Biochemist: The target is diphthamide biosynthesis protein 3 from Basidiomycota: MVAYYDEVEIEDMVFDDVKGVYHYPCPCGDRFEISKAQLANYEDVATCPSCSLIIRVVYDPLDFEDEDTGSTTENESEAEDTNLKKD

The starting binder is this nanobody: EVQLVESGGGLVQAGGSLRLSCAASGFTFSYIFDGWYRQAPGKQRVVVASINSSGRTYYANSVKGRFTISRDNAKNTVYLQMNSLKPEDTAVYYCARMDRYGSRYYYSWGQGTQVTVSS

This is the structural model for those sequences.
């Protein structure tokens, strides 16, 4: 049984162009991640690297065909890391 | 900016119960989730429970079946019902709200409330 913590439109996620992943906040303190390559391969589950939570990503797979995404909207890929608490 | 105020902490015997409240006031741009976190002495602050806008919840394994998070939207208040308390639940409990403004995410934190469970 798959229990998604949330269903999230891709437009509500933040893209990190250095890592090539979309992020969304996880309640555990980390972030859910899914890459453009995963989205292009019809994967719609973003996972958290620190816990077992998952979210479903709502998106149009045609927007991610062949990974030709790097040069046209890159200023929209600026990640805003508002949780910068350092240990 | 949202302001969060916790209440309901205190001293309780093992096996007892407490109900924490987190009253929110002020402005939230785009609500993502509320959560309860705790920090025991000498340890990092860790998530205990969270609830999102659709009412879906998350619980840390150490509290599943004992703690319940809930929300009263009319009062803009989030609750943590803590049952079957153990000495290892002793910590400062914080509520937090994750909010989004534009391309940025913000945690807003309460001031914390002490929970002490004696044996």
């Amino acid at each position: 049984m798959v229990a998604y913590y949330d269903e999230v439109e891709i437009e509500d996620m933040v893209f990190d162009d250095v890592k090539g992943v979309y992020h969304y906040p996880c309640p555990c303190g980390d972030r859910f991640e899914i890459s453009k390559a995963q989205l292009a391969n019809y994967e719609d589950v973003a996972t958290c690297p620190s816990c077992s939570l998952i979210i479903r990503v709502v998106y149009d797979p045609l927007d991610f065909e062949d990974e030709d995404t790097g040069s046209t909207t890159e200023n929209e890929s600026e990640a805003e890391d508002t949780n910068l608490k350092k240990d | 900016e949202v302001q969060l105020v916790e209440s309901g902490g205190g001293l309780v015997q093992a096996g007892g119960s407490l109900r924490l409240s987190c009253a929110a006031s002020g402005f939230t741009f785009s609500y993502i989730f509320d959560g309860w976190y705790r920090q025991a002495p000498g340890k990092q602050r860790v998530v205990v429970a969270s609830i999102n806008s659709s009412g879906r919840t998350y619980y840390a394994n150490s509290v599943k079946g004992r703690f319940t998070i809930s929300r009263d939207n009319a009062k803009n208040t989030v609750y943590l019902q803590m049952n079957s308390l153990k000495p290892e639940d002793t910590a400062v409990y914080y509520c937090a709200r994750m909010d989004r403004y534009g391309s940025r995410y913000y945690y807003s934190w309460g001031q914390g409330t002490q929970v002490t469970v004696s044996s």

Structural biologist: All the structures and outcomes here are computed predictions, not measurements.

Biochemist: Numbering sequentially along each chain, the first trial makes S103G and Y105F in the binder's CDR3. What happens?

Structural biologist: The pair comes out ahead in the prediction and becomes the current lead. Binder Tyr105 lies against target Val14 and Pro25 and hydrogen-bonds to the His23 backbone. Phenylalanine gives up that bond but rests against all three, plus Tyr24, so a plain ring may suit this patch. Binder position 103 only grazes Val14 either way, and binder Ile32 loses contact with Pro25. Neither mutation can take sole credit.

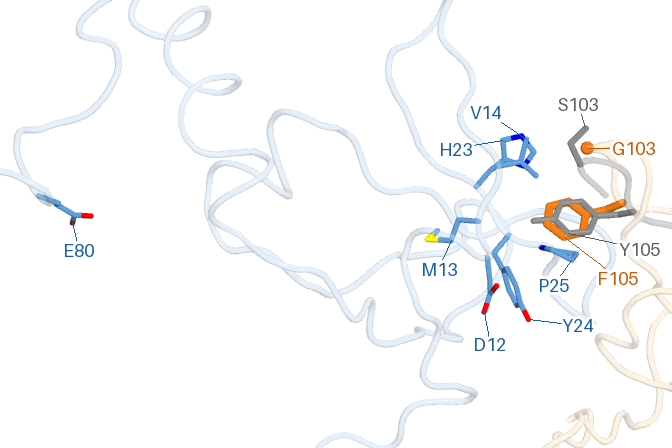
Y105F and S103G, with old side chains gray and new ones orange, near target Val14, His23, Tyr24 and Pro25 in blue. Only one of the repeated predictions is pictured each time, with dashes for its possible hydrogen bonds; some don't hold up in repeat predictions, and the text doesn't count them.

Biochemist: What about F33I, in CDR1?

Structural biologist: It is predicted to be very harmful. Binder Phe33 spans target Pro25, Cys26 and Pro27, whereas isoleucine reaches only Pro27. Aromatic faces pack well against proline rings, and a branched side chain probably cannot cover the same surface.

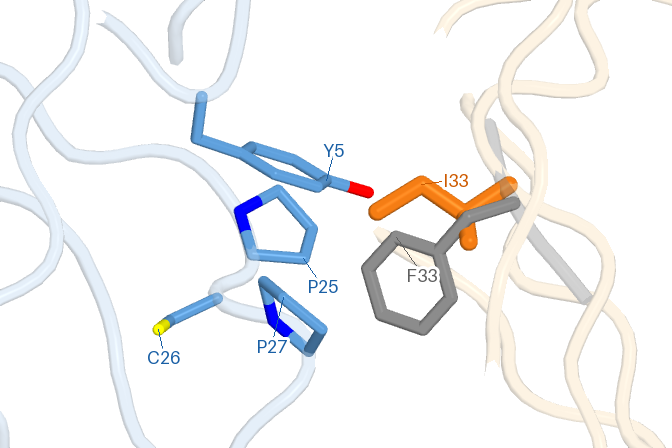
F33I beside target Pro25, Cys26 and Pro27.

Biochemist: And F33L?

Structural biologist: That comes out behind the current lead. Leucine finds no stable contact, and the binder also loses hydrogen bonds from Tyr37 to the target's Pro27 backbone and from Ser50 to target Tyr5. Being hydrophobic seems insufficient here.

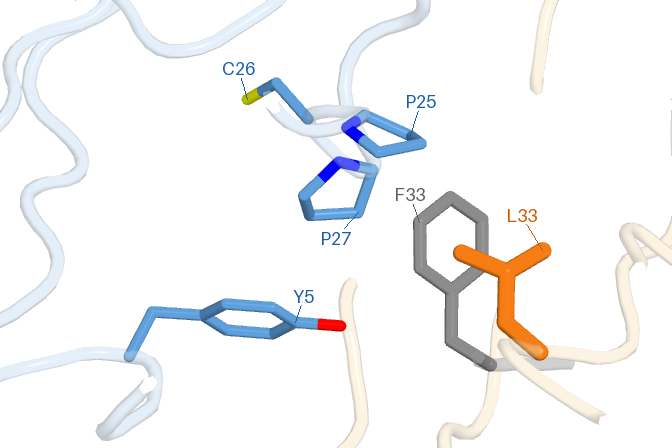
F33L beside target Tyr5, Pro25 and Pro27.

Biochemist: How do S50Q and T57E fare in CDR2?

Structural biologist: They fall far behind, and the model cannot place the binder reliably. In the current lead, Ser50 hydrogen-bonds to target Tyr5 and touches Pro27, while binder Thr57 just brushes Tyr5. Glutamine may be too long for that space, though the new glutamate could also be responsible.

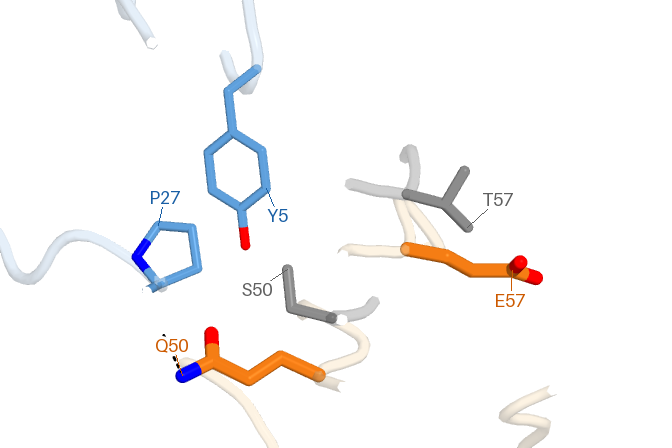
S50Q and T57E near target Tyr5 and Pro27.

Biochemist: What does R100P do in CDR3?

Structural biologist: It is predicted to be helpful and joins the current lead. Binder Arg100 by now only skims target Asp12, Met13 and Val14, and proline makes no lasting contact, although binder Ile32 regains target Pro25. Proline restricts the backbone, so it may favor a useful loop shape.

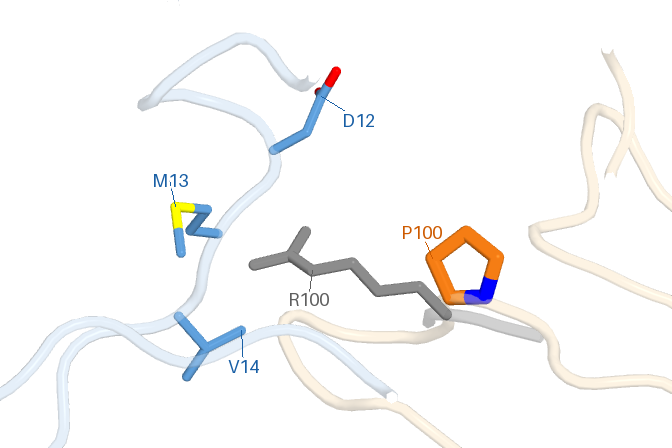
R100P near target Asp12, Met13 and Val14.

Biochemist: Suppose F33W is combined with M98A in CDR3?

Structural biologist: The combination comes out behind. Tryptophan keeps the contacts of binder Phe33, adding target Tyr5 and a hydrogen bond to the Pro25 backbone. Alanine touches Pro25 as methionine does. Binder Tyr58 loses target Pro27, but other contacts appear, so the contacts do not readily explain the decline.

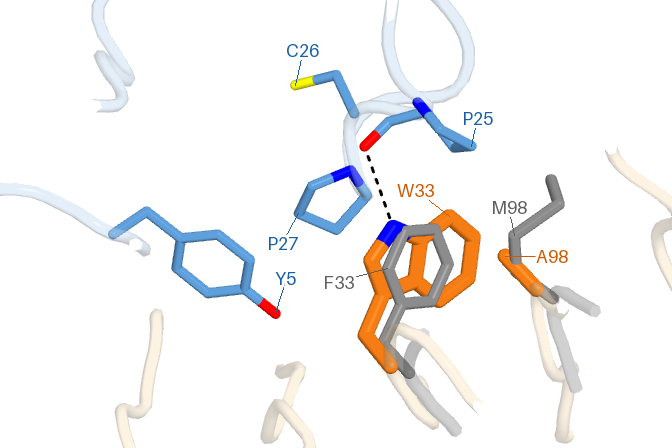
F33W and M98A beside target Tyr5, Pro25 and Pro27.

Biochemist: And F33N with F105I?

Structural biologist: The prediction puts them far behind, with no dependable binding arrangement. Both binder phenylalanines touch target Pro25 and its neighbors. Swapping them for a polar and a branched side chain plausibly strips away much of that packing.

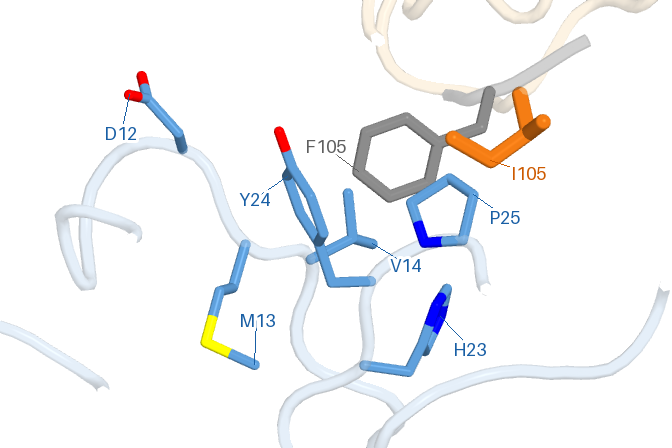
F105I laid onto the earlier design's pose, near target Val14, His23, Tyr24 and Pro25.

Biochemist: What about F105S and Y107D, both in CDR3?

Structural biologist: Together they are predicted to be very harmful, leaving the binder's placement uncertain. Serine presumably cannot replace the ring covering target Val14 and His23 through Pro25. Binder Tyr107 only lightly meets target Cys26, Pro27 and Gly29, but a charge there may carry its own cost.

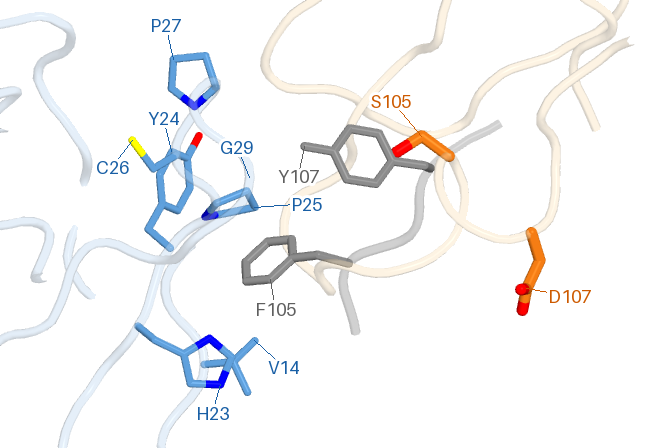
F105S and Y107D laid onto the earlier design's pose, near target Val14, Pro25, Pro27 and Gly29.

Biochemist: How does M98Y do alone?

Structural biologist: It comes out far behind, and no convincing complex emerges. Binder Met98 sits against target Pro25, and its flexible chain probably fits where a rigid, bulky ring cannot.

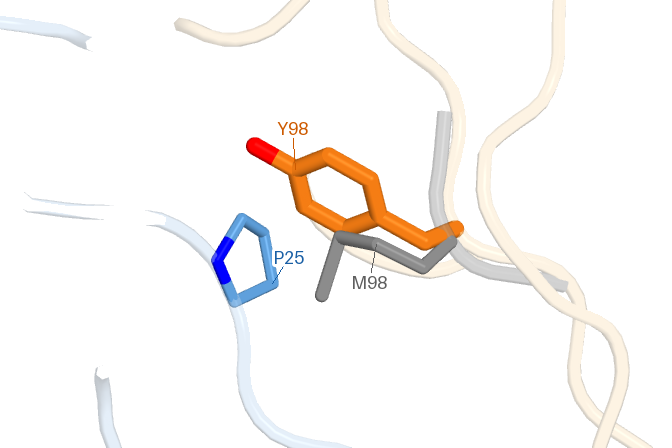
M98Y laid onto the earlier design's pose, beside target Pro25.

Biochemist: The next trial pairs F33W with Y107E. What is the result?

Structural biologist: It is predicted to be harmful. Tryptophan gains target Tyr5 but loses Pro25, glutamate drops the faint contacts of binder Tyr107, and binder Phe105 loses target His23. Poorer coverage of that target strand may matter, though either mutation could cause it.

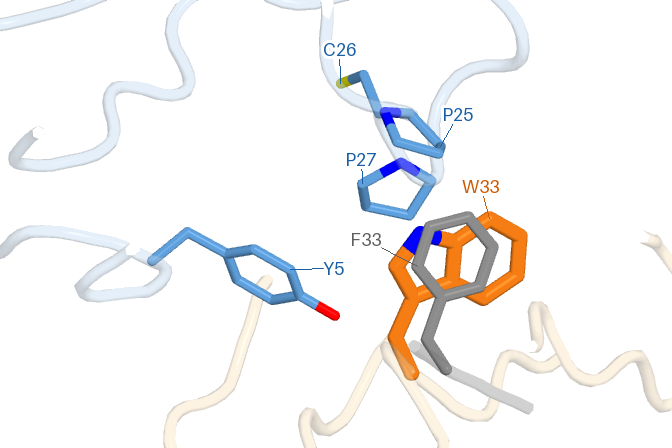
F33W among target Tyr5, Pro25, Cys26 and Pro27.

Biochemist: What if P100R and F105Y restore those starting residues?

Structural biologist: That design lands far behind the current lead. Binder Arg100 hydrogen-bonds to the target's Asp12 backbone, and binder Tyr105 bonds to target Val14 and His23, while losing Tyr24 and reaching Arg31. These contacts do not explain so large a drop. Burying polar groups costs them their bonds to water, which may offset the new ones.

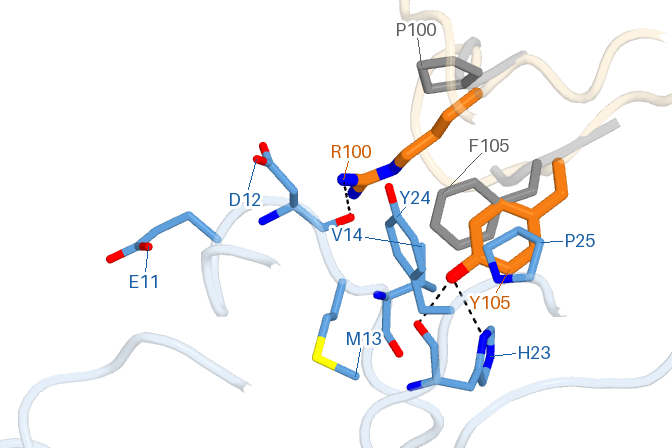
F105Y and P100R near target Asp12, Val14, His23 and Pro25.

Biochemist: And R56L, in CDR2?

Structural biologist: It comes out behind in the prediction. Binder Arg56 hydrogen-bonds to the backbone of target Tyr4, whereas leucine merely grazes Tyr4 and Tyr5. Binder Tyr37 gains packing against target Pro27 as binder Tyr58 loses it. A nonpolar side chain may be a poor neighbor for that stretch of backbone.

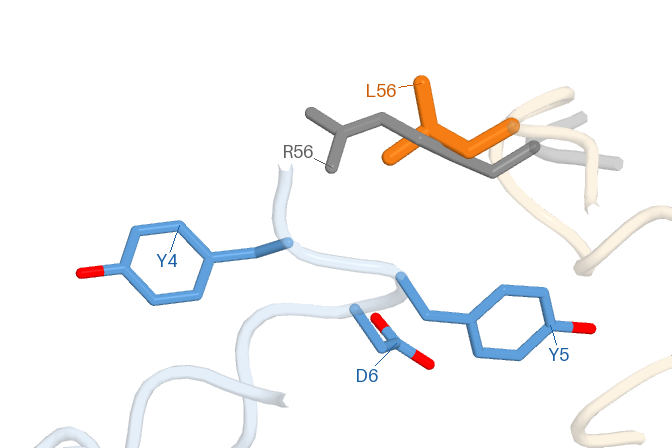
R56L near target Tyr4, Tyr5 and Asp6.

Biochemist: What do S54K and Y58V do in the same loop?

Structural biologist: They come out ahead, and both enter the current lead. Binder Ser54 has no consistent partner, but lysine forms a salt bridge with target Asp6 and a hydrogen bond to the Glu7 backbone. Valine keeps the tyrosine's contacts with target Tyr5 and Leu53, giving up Pro27. Charge pairing is an appealing explanation, but this trial does not separate the mutations.

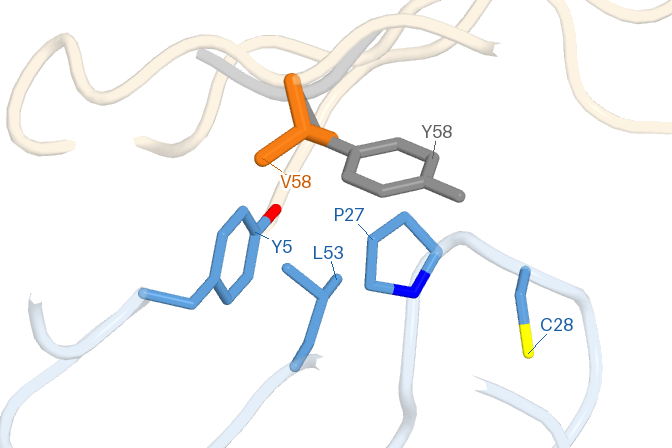
Y58V beside target Tyr5, Pro27 and Leu53.

Biochemist: How about R56S?

Structural biologist: It is predicted to be harmless, with about the same result, so the current lead keeps Arg56. That arginine now leans on target Ala3 and Tyr5. Serine only brushes Tyr5, and binder Ser50 loses its hydrogen bond to that residue. Those interactions appear dispensable in this background.

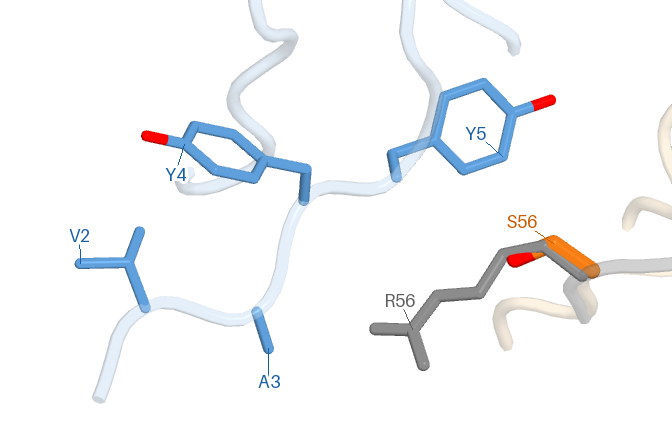
R56S near target Ala3, Tyr4 and Tyr5.

Biochemist: And F33W with M98R?

Structural biologist: They fall far behind, without a trustworthy docked position. Both enlarge binder side chains that meet target Pro25, and arginine brings a charge to a nonpolar contact. Crowding or charge burial could be the cause.

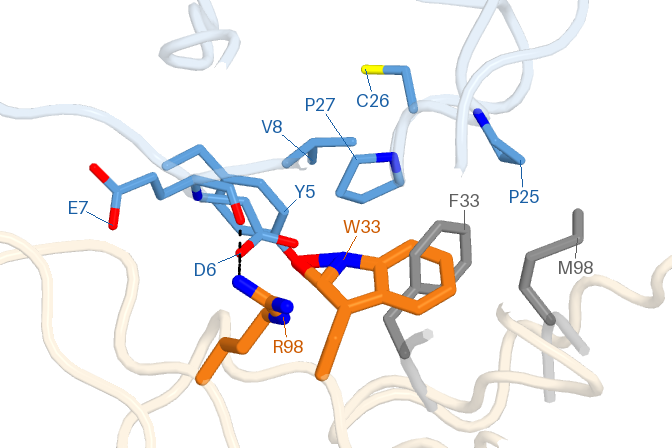
F33W and M98R near target Tyr5, Glu7, Pro25 and Pro27.

Biochemist: What about F33W with K54D?

Structural biologist: This pair is predicted to be very harmful. Tryptophan again trades target Pro25 for Tyr5. Aspartate loses the lysine's bonds to target Asp6 and Glu7 and puts a negative charge near Asp6. Repulsion probably contributes, alongside the altered packing.

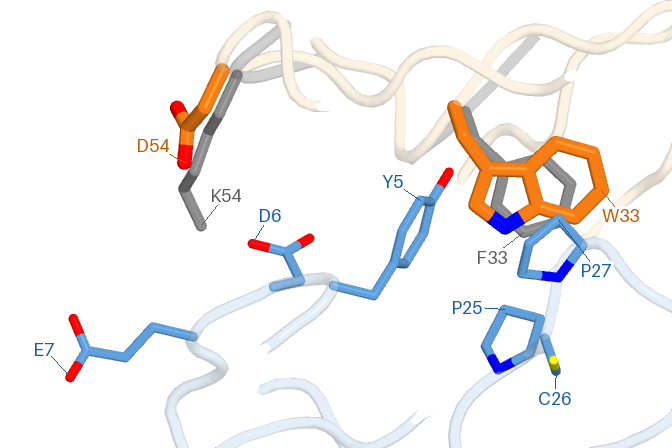
F33W and K54D near target Tyr5, Asp6, Glu7 and Pro25.

Biochemist: How do V58Y and M98F fare?

Structural biologist: They come out far behind, with no reliable complex. Binder Val58 touches target Tyr5 and Leu53, as tyrosine does in earlier leads. Suspicion therefore falls more on the ring at binder position 98, beside target Pro25, which echoes M98Y.

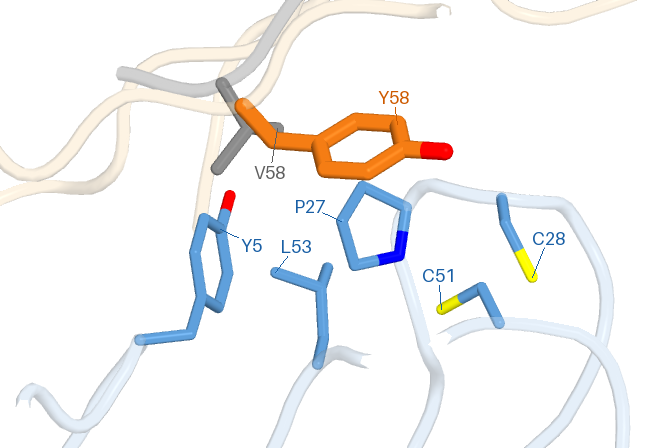
V58Y near target Tyr5, Pro27 and Leu53.

Biochemist: Which design is best overall?

Structural biologist: The one carrying S54K, Y58V, R100P, S103G and Y105F. It comes out far ahead of the start, with moderate confidence in its predicted interface: EVQLVESGGGLVQAGGSLRLSCAASGFTFSYIFDGWYRQAPGKQRVVVASINSKGRTVYANSVKGRFTISRDNAKNTVYLQMNSLKPEDTAVYYCARMDPYGGRFYYSWGQGTQVTVSS

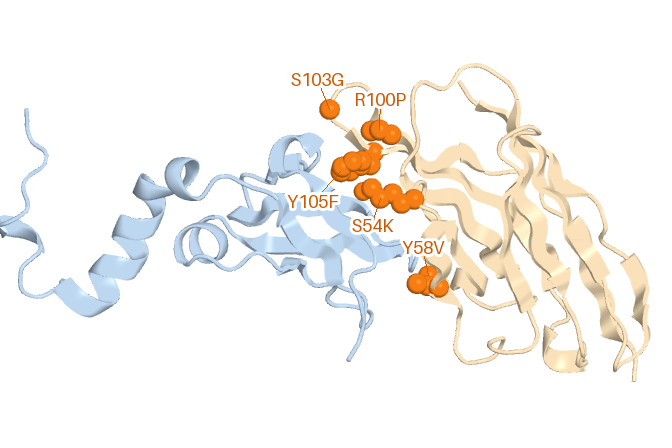
The final complex, with the target pale blue, the binder pale orange and side chains that differ from the start as orange spheres.

Biochemist: So what does this target want from a binder?

Structural biologist: The predictions favor nonpolar cover over target Pro25 through Pro27 and nearby Val14. The binder supplies it with phenylalanines at 33 and 105 and a flexible methionine at 98, supported by Ile32, Val47 and a hydrogen bond from Tyr37. Around target Tyr5, the best design uses small polar Ser50 and Asn52 and nonpolar Val58, while its Lys54 complements target Asp6. Proline is favored over arginine at binder position 100, and 56 accepts arginine or serine.

The predictions disfavor isoleucine or leucine at binder position 33, tyrosine at 98 and leucine at 56. From paired mutations, they also caution against tryptophan at 33, other bulky residues at 98, a longer side chain at 50, a negative charge at 54 and losing the ring at 105.